Mutations in a minibinder against NuoE

The target was the bacterial NADH-quinone oxidoreductase subunit NuoE.

Target sequence: MGIQDQVEDRALVDLSLIDPIIEKYGKVKGSTITILQGVQETYGFLPSETLTYIAKKTGMKEAKLYGVATFYTQFRMKPVGKNLIMLCQGTACHVNGASAIEKAIVEELGICEGETTSDGIFTFTNVACLGCCSLAPVMMINGETYAKLTPEKTVGVLRELRAEAQSEMEVS

Starting binder sequence: PSKKEIFRRLRRLVHDHLDEMERNGGPSVEAHMELERKIQRFYADYPELSEEDDNELEDIYDDILEERMREYKERHQ

Predicted starting complex, target first:
Amino acid sequence: MGIQDQVEDRALVDLSLIDPIIEKYGKVKGSTITILQGVQETYGFLPSETLTYIAKKTGMKEAKLYGVATFYTQFRMKPVGKNLIMLCQGTACHVNGASAIEKAIVEELGICEGETTSDGIFTFTNVACLGCCSLAPVMMINGETYAKLTPEKTVGVLRELRAEAQSEMEVS
Amino acid sequence: PSKKEIFRRLRRLVHDHLDEMERNGGPSVEAHMELERKIQRFYADYPELSEEDDNELEDIYDDILEERMREYKERHQ
């Protein structure tokens, strides 16, 4: 996995929006969590350029900021899409073909596990178990369970959700 | 207390807190914020330290935190 092969093409955020957070907490020892929470409230996630910016403005180590930001699941380094896909990769689901379902998701959406589509509609993640072994292969999207999946059924669900989300974006 | 003793006290404070955090269900943002408050109180207790000493203590704190967080992730992947 090369860094060059995973260049994301998104617009950089307006860094000035967090200047008040930096002014208030930037010289306060023990403020890393508070600063990261403020950044995430401002943008909905933690853009990597904000961590670099904070480090430059405050003298805090960028590696510390990244270490804390990536350690706690509360912090998101990428925008979470409108539809969070949770594909079960537990033992029962794996035996019943969860890998083929994952491949279908990756191919249809053009993202890997843990990523968000560039249009902000989907985030895909694997989970260890949803407690639904008799329904395998299973995924959950925004609290709704989709059971006994096939690659075709999966793609159909994703396309319907994409169409619905695109319609909502045109109204805003 | 000597500079060496102050540094030893910082190391113990950080390790003890992280041990307690792991015993109490593992890392959380709330427990991390409490560690940050303990660190603030620690620096306030030793105003005689130079800016260079404060920076060295912060480097030690950052190193311990990075190491313990990495080790925790490796054990709980």

All structures and changes in binding described here were predicted computationally, and none was measured experimentally.

The first variant carried V29→S in binder helix 2, where the valine had rested against target Y72 and Q74. Predicted affinity was far lower, and the starting design remained the running best. The variant could not be placed reliably on the target, which suggested that a small polar side chain could not replace the valine's nonpolar contact.

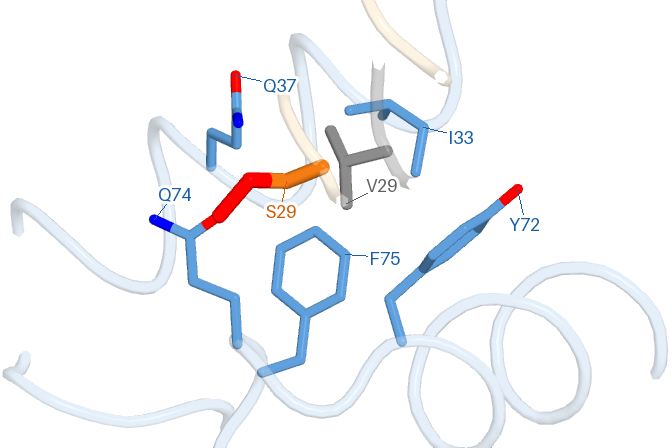
V29→S near target Y72 and Q74, with the old side chain in gray, the new one in orange and target residues in blue. The close-ups each come from a single predicted structure, whose polar contacts are dashed; the text goes by what most predictions agree on, which may be fewer bonds.

E66→M replaced a helix 3 glutamate that had no persistent contact with the target. It gave a predicted gain and became the running best. The methionine lay against target K64, and binder D62 gained a salt bridge to target K61. Methionine probably helped by covering the hydrocarbon portion of the K64 side chain.

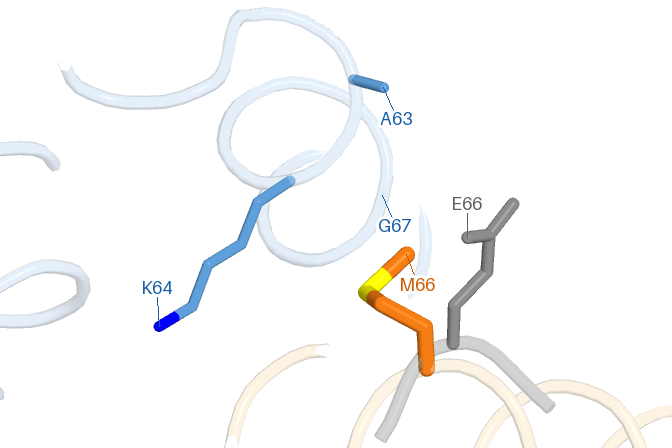
E66→M beside target A63, K64 and G67.

The next variant was L18→W/V29→L/Y61→E. Binder L18 in helix 1 had made no lasting target contact, V29 had touched target Y72 and Q74, and Y61 in helix 3 had grazed target K64. The variant ranked better, and all three mutations were carried forward. W18 reached target F71, L29 added target I33 and F75 to the valine's contacts, and E61 had no regular partner. Elsewhere, binder M33, E58 and L65 gained contacts with target Q37, K29 and K64, respectively, while binder H32 lost target V68 and binder Q40 lost a hydrogen bond to the target K29 backbone. Greater hydrophobic burial was a plausible cause, although no single mutation could be credited.

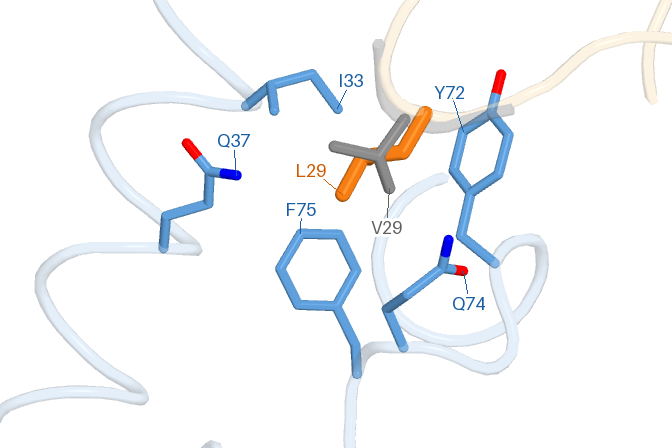
V29→L among target I33, Q37, Y72, Q74 and F75.

N55→D placed a negative charge in helix 3, where the asparagine had only brushed target K29. Predicted affinity was essentially unchanged, and the running best was retained. D55 formed a salt bridge with that lysine, but the cost of drawing both charges away from water may have offset the attraction.

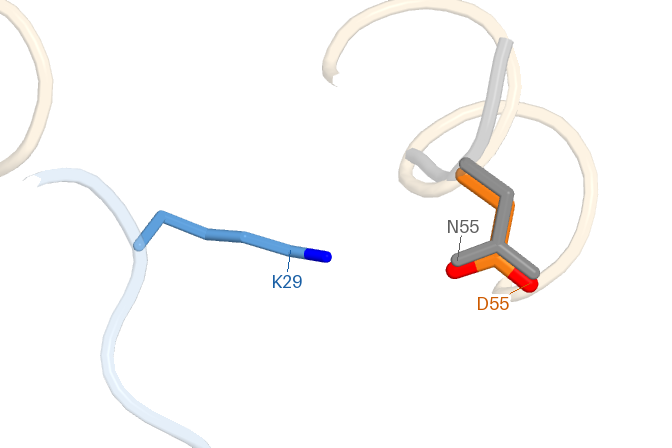
N55→D beside target K29.

In helix 3, L65→Y replaced a leucine that lay against target K64. The result was a predicted loss, and the leucine was kept. The tyrosine retained that contact, reached target V68 and hydrogen-bonded to target Y72, while binder H32 regained target V68. However, binder W18 lost target F71 and binder M33 lost target Q37, so the larger ring may have made its contacts at the expense of the fit elsewhere.

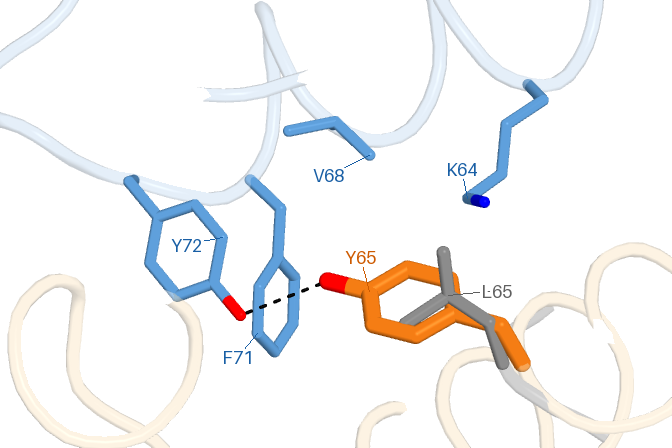
L65→Y with target K64, V68, F71 and Y72.

H17→Q changed a helix 1 residue with no consistent target contact. The variant ranked about level with the running best and was not adopted. The glutamine likewise found no partner, which probably accounted for the neutral result. Contacts from binder L65 to target K64 and from binder M69 to target G67 lapsed without evident cost.

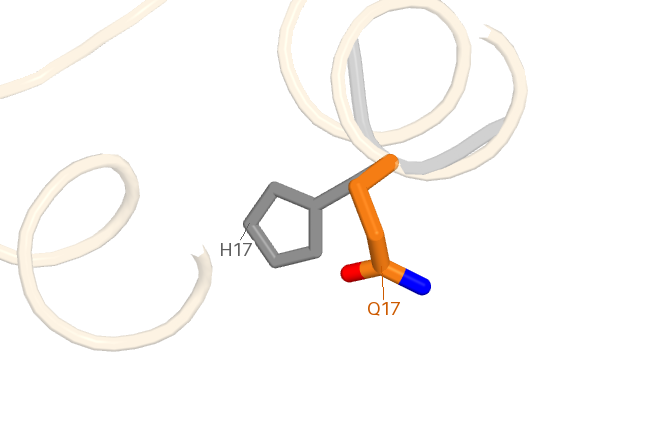
H17→Q, with no target residue near enough to be drawn.

N55→S shortened the helix 3 side chain that skimmed target K29. There was no appreciable predicted change, and the running best stood. The serine did not engage the target, although binder D54 met target K29 and binder Q40 exchanged its contact with target V28 for a hydrogen bond to the K29 backbone. The asparagine therefore appeared to contribute little.

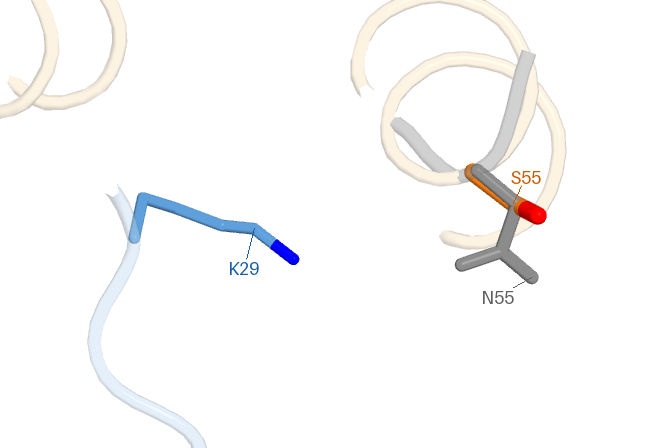
N55→S near target K29.

L29→N/M33→I/D62→M altered helices 2 and 3 together. Binder L29 had contacted target I33, Y72, Q74 and F75, binder M33 had contacted target I33 and Q37, and binder D62 had formed salt bridges with target K61 and K64. The predicted loss was large, and the variant was discarded. No dependable binding arrangement emerged. A polar residue at position 29 recalled V29→S, but the branched isoleucine or the removal of the aspartate's charge could also have contributed.

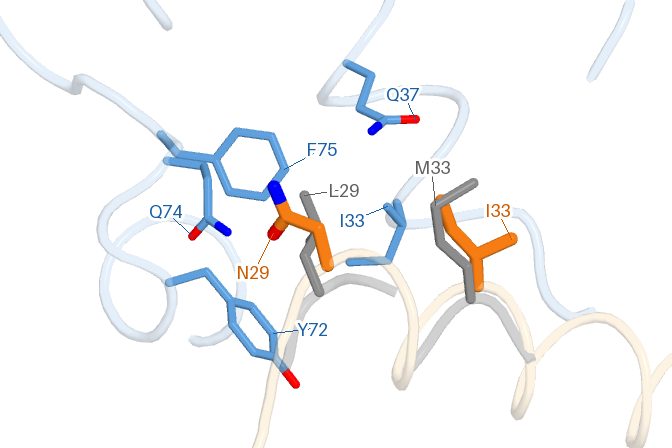
L29→N/M33→I, superimposed on the earlier design's pose, near target I33, Q37, Y72, Q74 and F75.

L29→E/H32→F/Q40→D lay entirely in helix 2. Binder L29 had occupied the patch around target I33 and F75, H32 had touched target I33 and hydrogen-bonded to target Y72, and Q40 had touched target V28 and hydrogen-bonded to the target G30 backbone. This variant ranked far worse than the running best. E29 contacted only target Q74, with a hydrogen bond, F32 kept the histidine's packing without its hydrogen bond, and D40 merely grazed target K29. The binder P27 backbone gained a hydrogen bond to target Y72, while binder L65 lost target K64. Reduced hydrophobic cover and the loss of the original hydrogen bonds were likely causes, but their effects could not be separated.

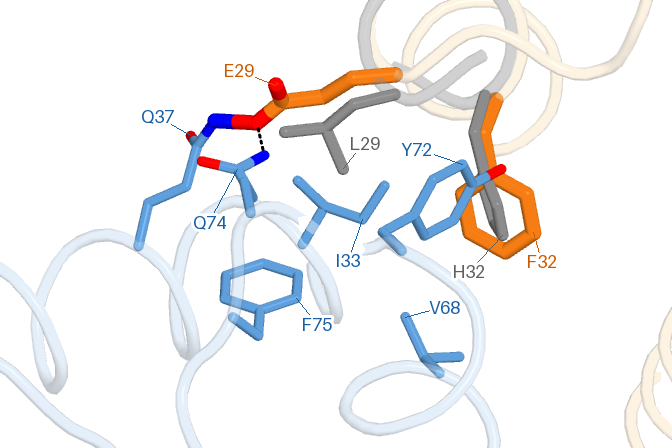
L29→E/H32→F with target I33, V68, Y72, Q74 and F75.

S28→D/L29→K/Q40→D changed the same binder leucine and glutamine, along with a loop serine in marginal contact with target Y72. Predicted affinity fell far below that of the running best. D28 remained marginal, binder K29 reached target I33, Q74 and F75 but not Y72, and D40 only brushed target V28 and K29. A charge in the hydrophobic patch and the missing hydrogen bond to target G30 were both plausible penalties.

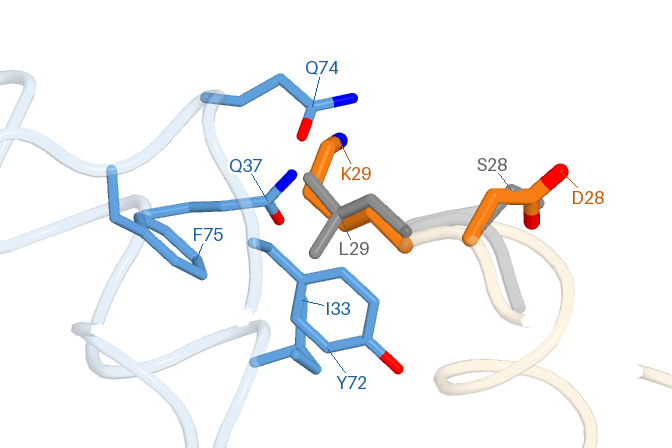
S28→D/L29→K near target I33, Y72, Q74 and F75.

P27→D/E58→F/M69→F spanned a loop and helix 3. Binder P27 had rested on target F71, E58 had formed a salt bridge with target K29, and M69 had covered target G67, V68 and F71. A large predicted loss followed, and the running best was unchanged. Each new residue kept its predecessor's packing partners, and F69 added target Y72. The salt bridge disappeared, however, as did contacts from binder M33 to target Q37 and from binder Q40 to target V28. A less rigid loop, the missing charge pair or crowding by F69 might have been responsible.

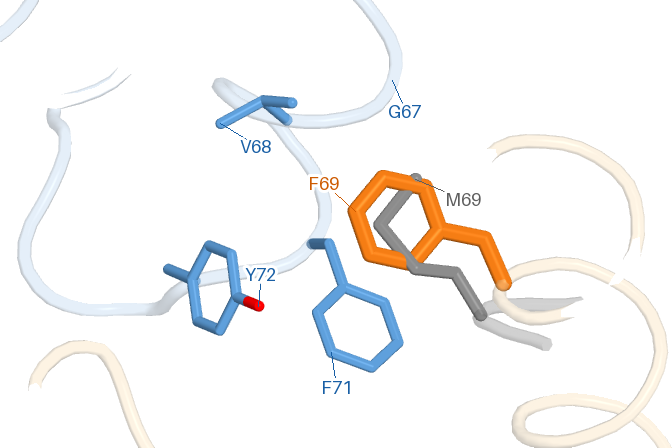
M69→F beside target G67, V68, F71 and Y72.

N55→Y introduced an aromatic ring where the asparagine had lightly touched target K29. Predicted affinity stayed about the same, and the mutation was not retained. The tyrosine made no sustained target contact, although binder D54 met target K29. Together with the aspartate and serine results, this suggested that position 55 was peripheral.

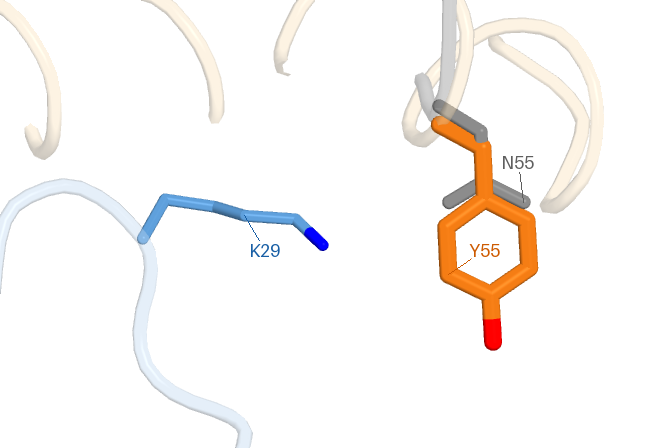
N55→Y near target K29.

Q40→R replaced the helix 2 glutamine that touched target V28 and hydrogen-bonded to the target G30 backbone. The variant ranked alongside the running best without displacing it. Arginine preserved both interactions and also lay against G30, so another long hydrogen-bond donor appeared able to fill the role.

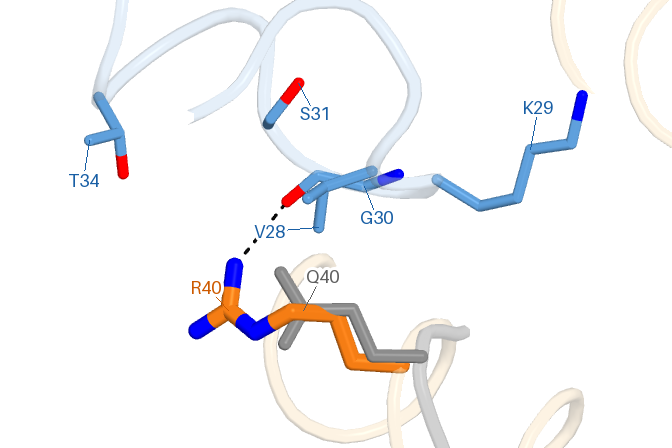
Q40→R with target V28, K29, G30, S31 and T34.

L29→Y enlarged the binder residue seated against target I33, Y72, Q74 and F75. Predicted affinity was lower, and leucine stayed. The tyrosine kept target I33, Q74 and F75 and hydrogen-bonded to target Q37, but it lost target Y72, and binder M33 lost its own contact with Q37. The site seemed to suit a compact aliphatic group better than a long ring with a polar tip.

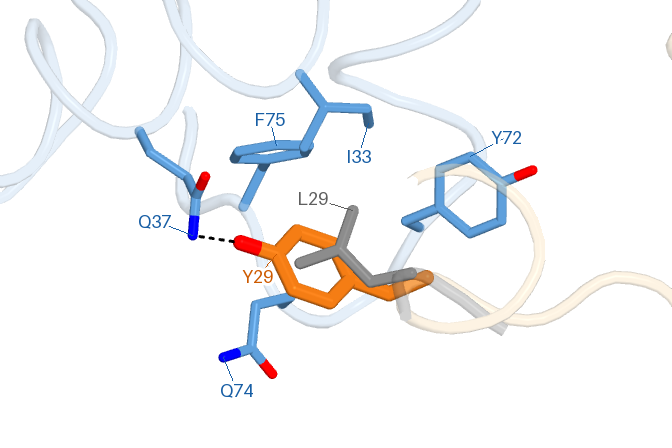
L29→Y among target I33, Q37, Y72, Q74 and F75.

E36→A/I39→M/D54→G changed helices 2 and 3. Binder E36 had lain along target G30 through I33 and hydrogen-bonded to the backbone of T32 and I33, whereas binder I39 and D54 had only skimmed target G30 and K29, respectively. The variant ranked worse and was set aside. A36 touched only target G30, M39 had no stable contact, and G54 remained marginal. Binder Q40 also lost target V28 and its hydrogen bond to G30, and binder L65 lost target K64. Removing a carboxylate suited to the backbone amides at the start of a target helix was a likely cause, although glycine may also have destabilized binder helix 3.

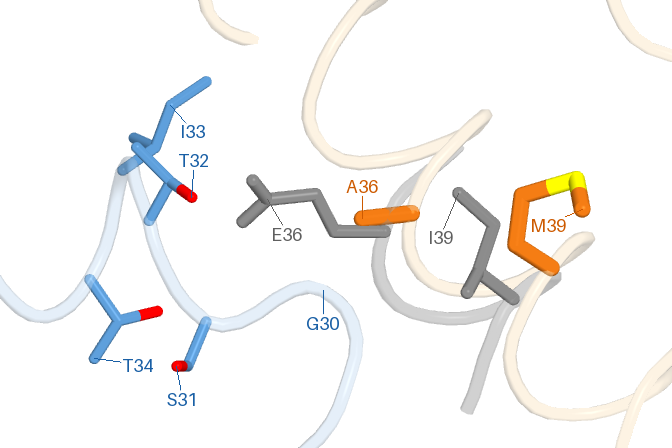
E36→A/I39→M beside target G30, S31, T32, I33 and T34.

The best design overall carried L18→W/V29→L/Y61→E/E66→M. It ranked far better than the starting design, and its interface was predicted with confidence.

Final binder sequence: PSKKEIFRRLRRLVHDHWDEMERNGGPSLEAHMELERKIQRFYADYPELSEEDDNELEDIEDDILMERMREYKERHQ

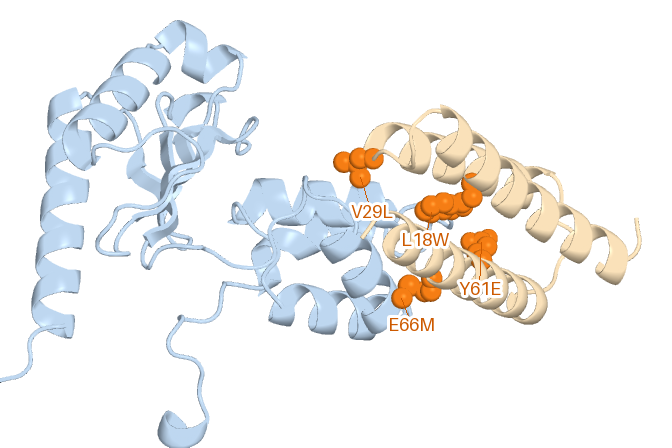
The final complex, with the target in pale blue, the binder in pale orange and side chains that differ from the start as orange spheres.

Overall, the predictions favored a binder that covered the target's hydrophobic surface around I33, V68, F71, Y72 and F75. The clearest preference was for an aliphatic residue at binder position 29, leucine in the best design. Serine and tyrosine each lowered predicted affinity there, and asparagine, glutamate and lysine occurred only in combinations with large predicted losses. Methionine was favored over glutamate at position 66, beside target K64. Binder W18, P27, M69, Y72 and K73 surrounded target F71, although their separate contributions were not established.

Around this surface, the favored design kept polar partners, supported mainly by combined mutations: binder H32 for target Y72, E36 for the backbone of target T32 and I33, and a long donor at position 40 for target G30, where arginine served as well as glutamine. Acidic binder residues E58, D59 and D62 paired with the target lysines K29, K61 and K64. Positions 17 and 55 offered no predicted gain. The predictions argued against polar, charged or bulky residues at position 29, tyrosine at position 65, and combinations that removed the existing backbone hydrogen bonds or salt bridges.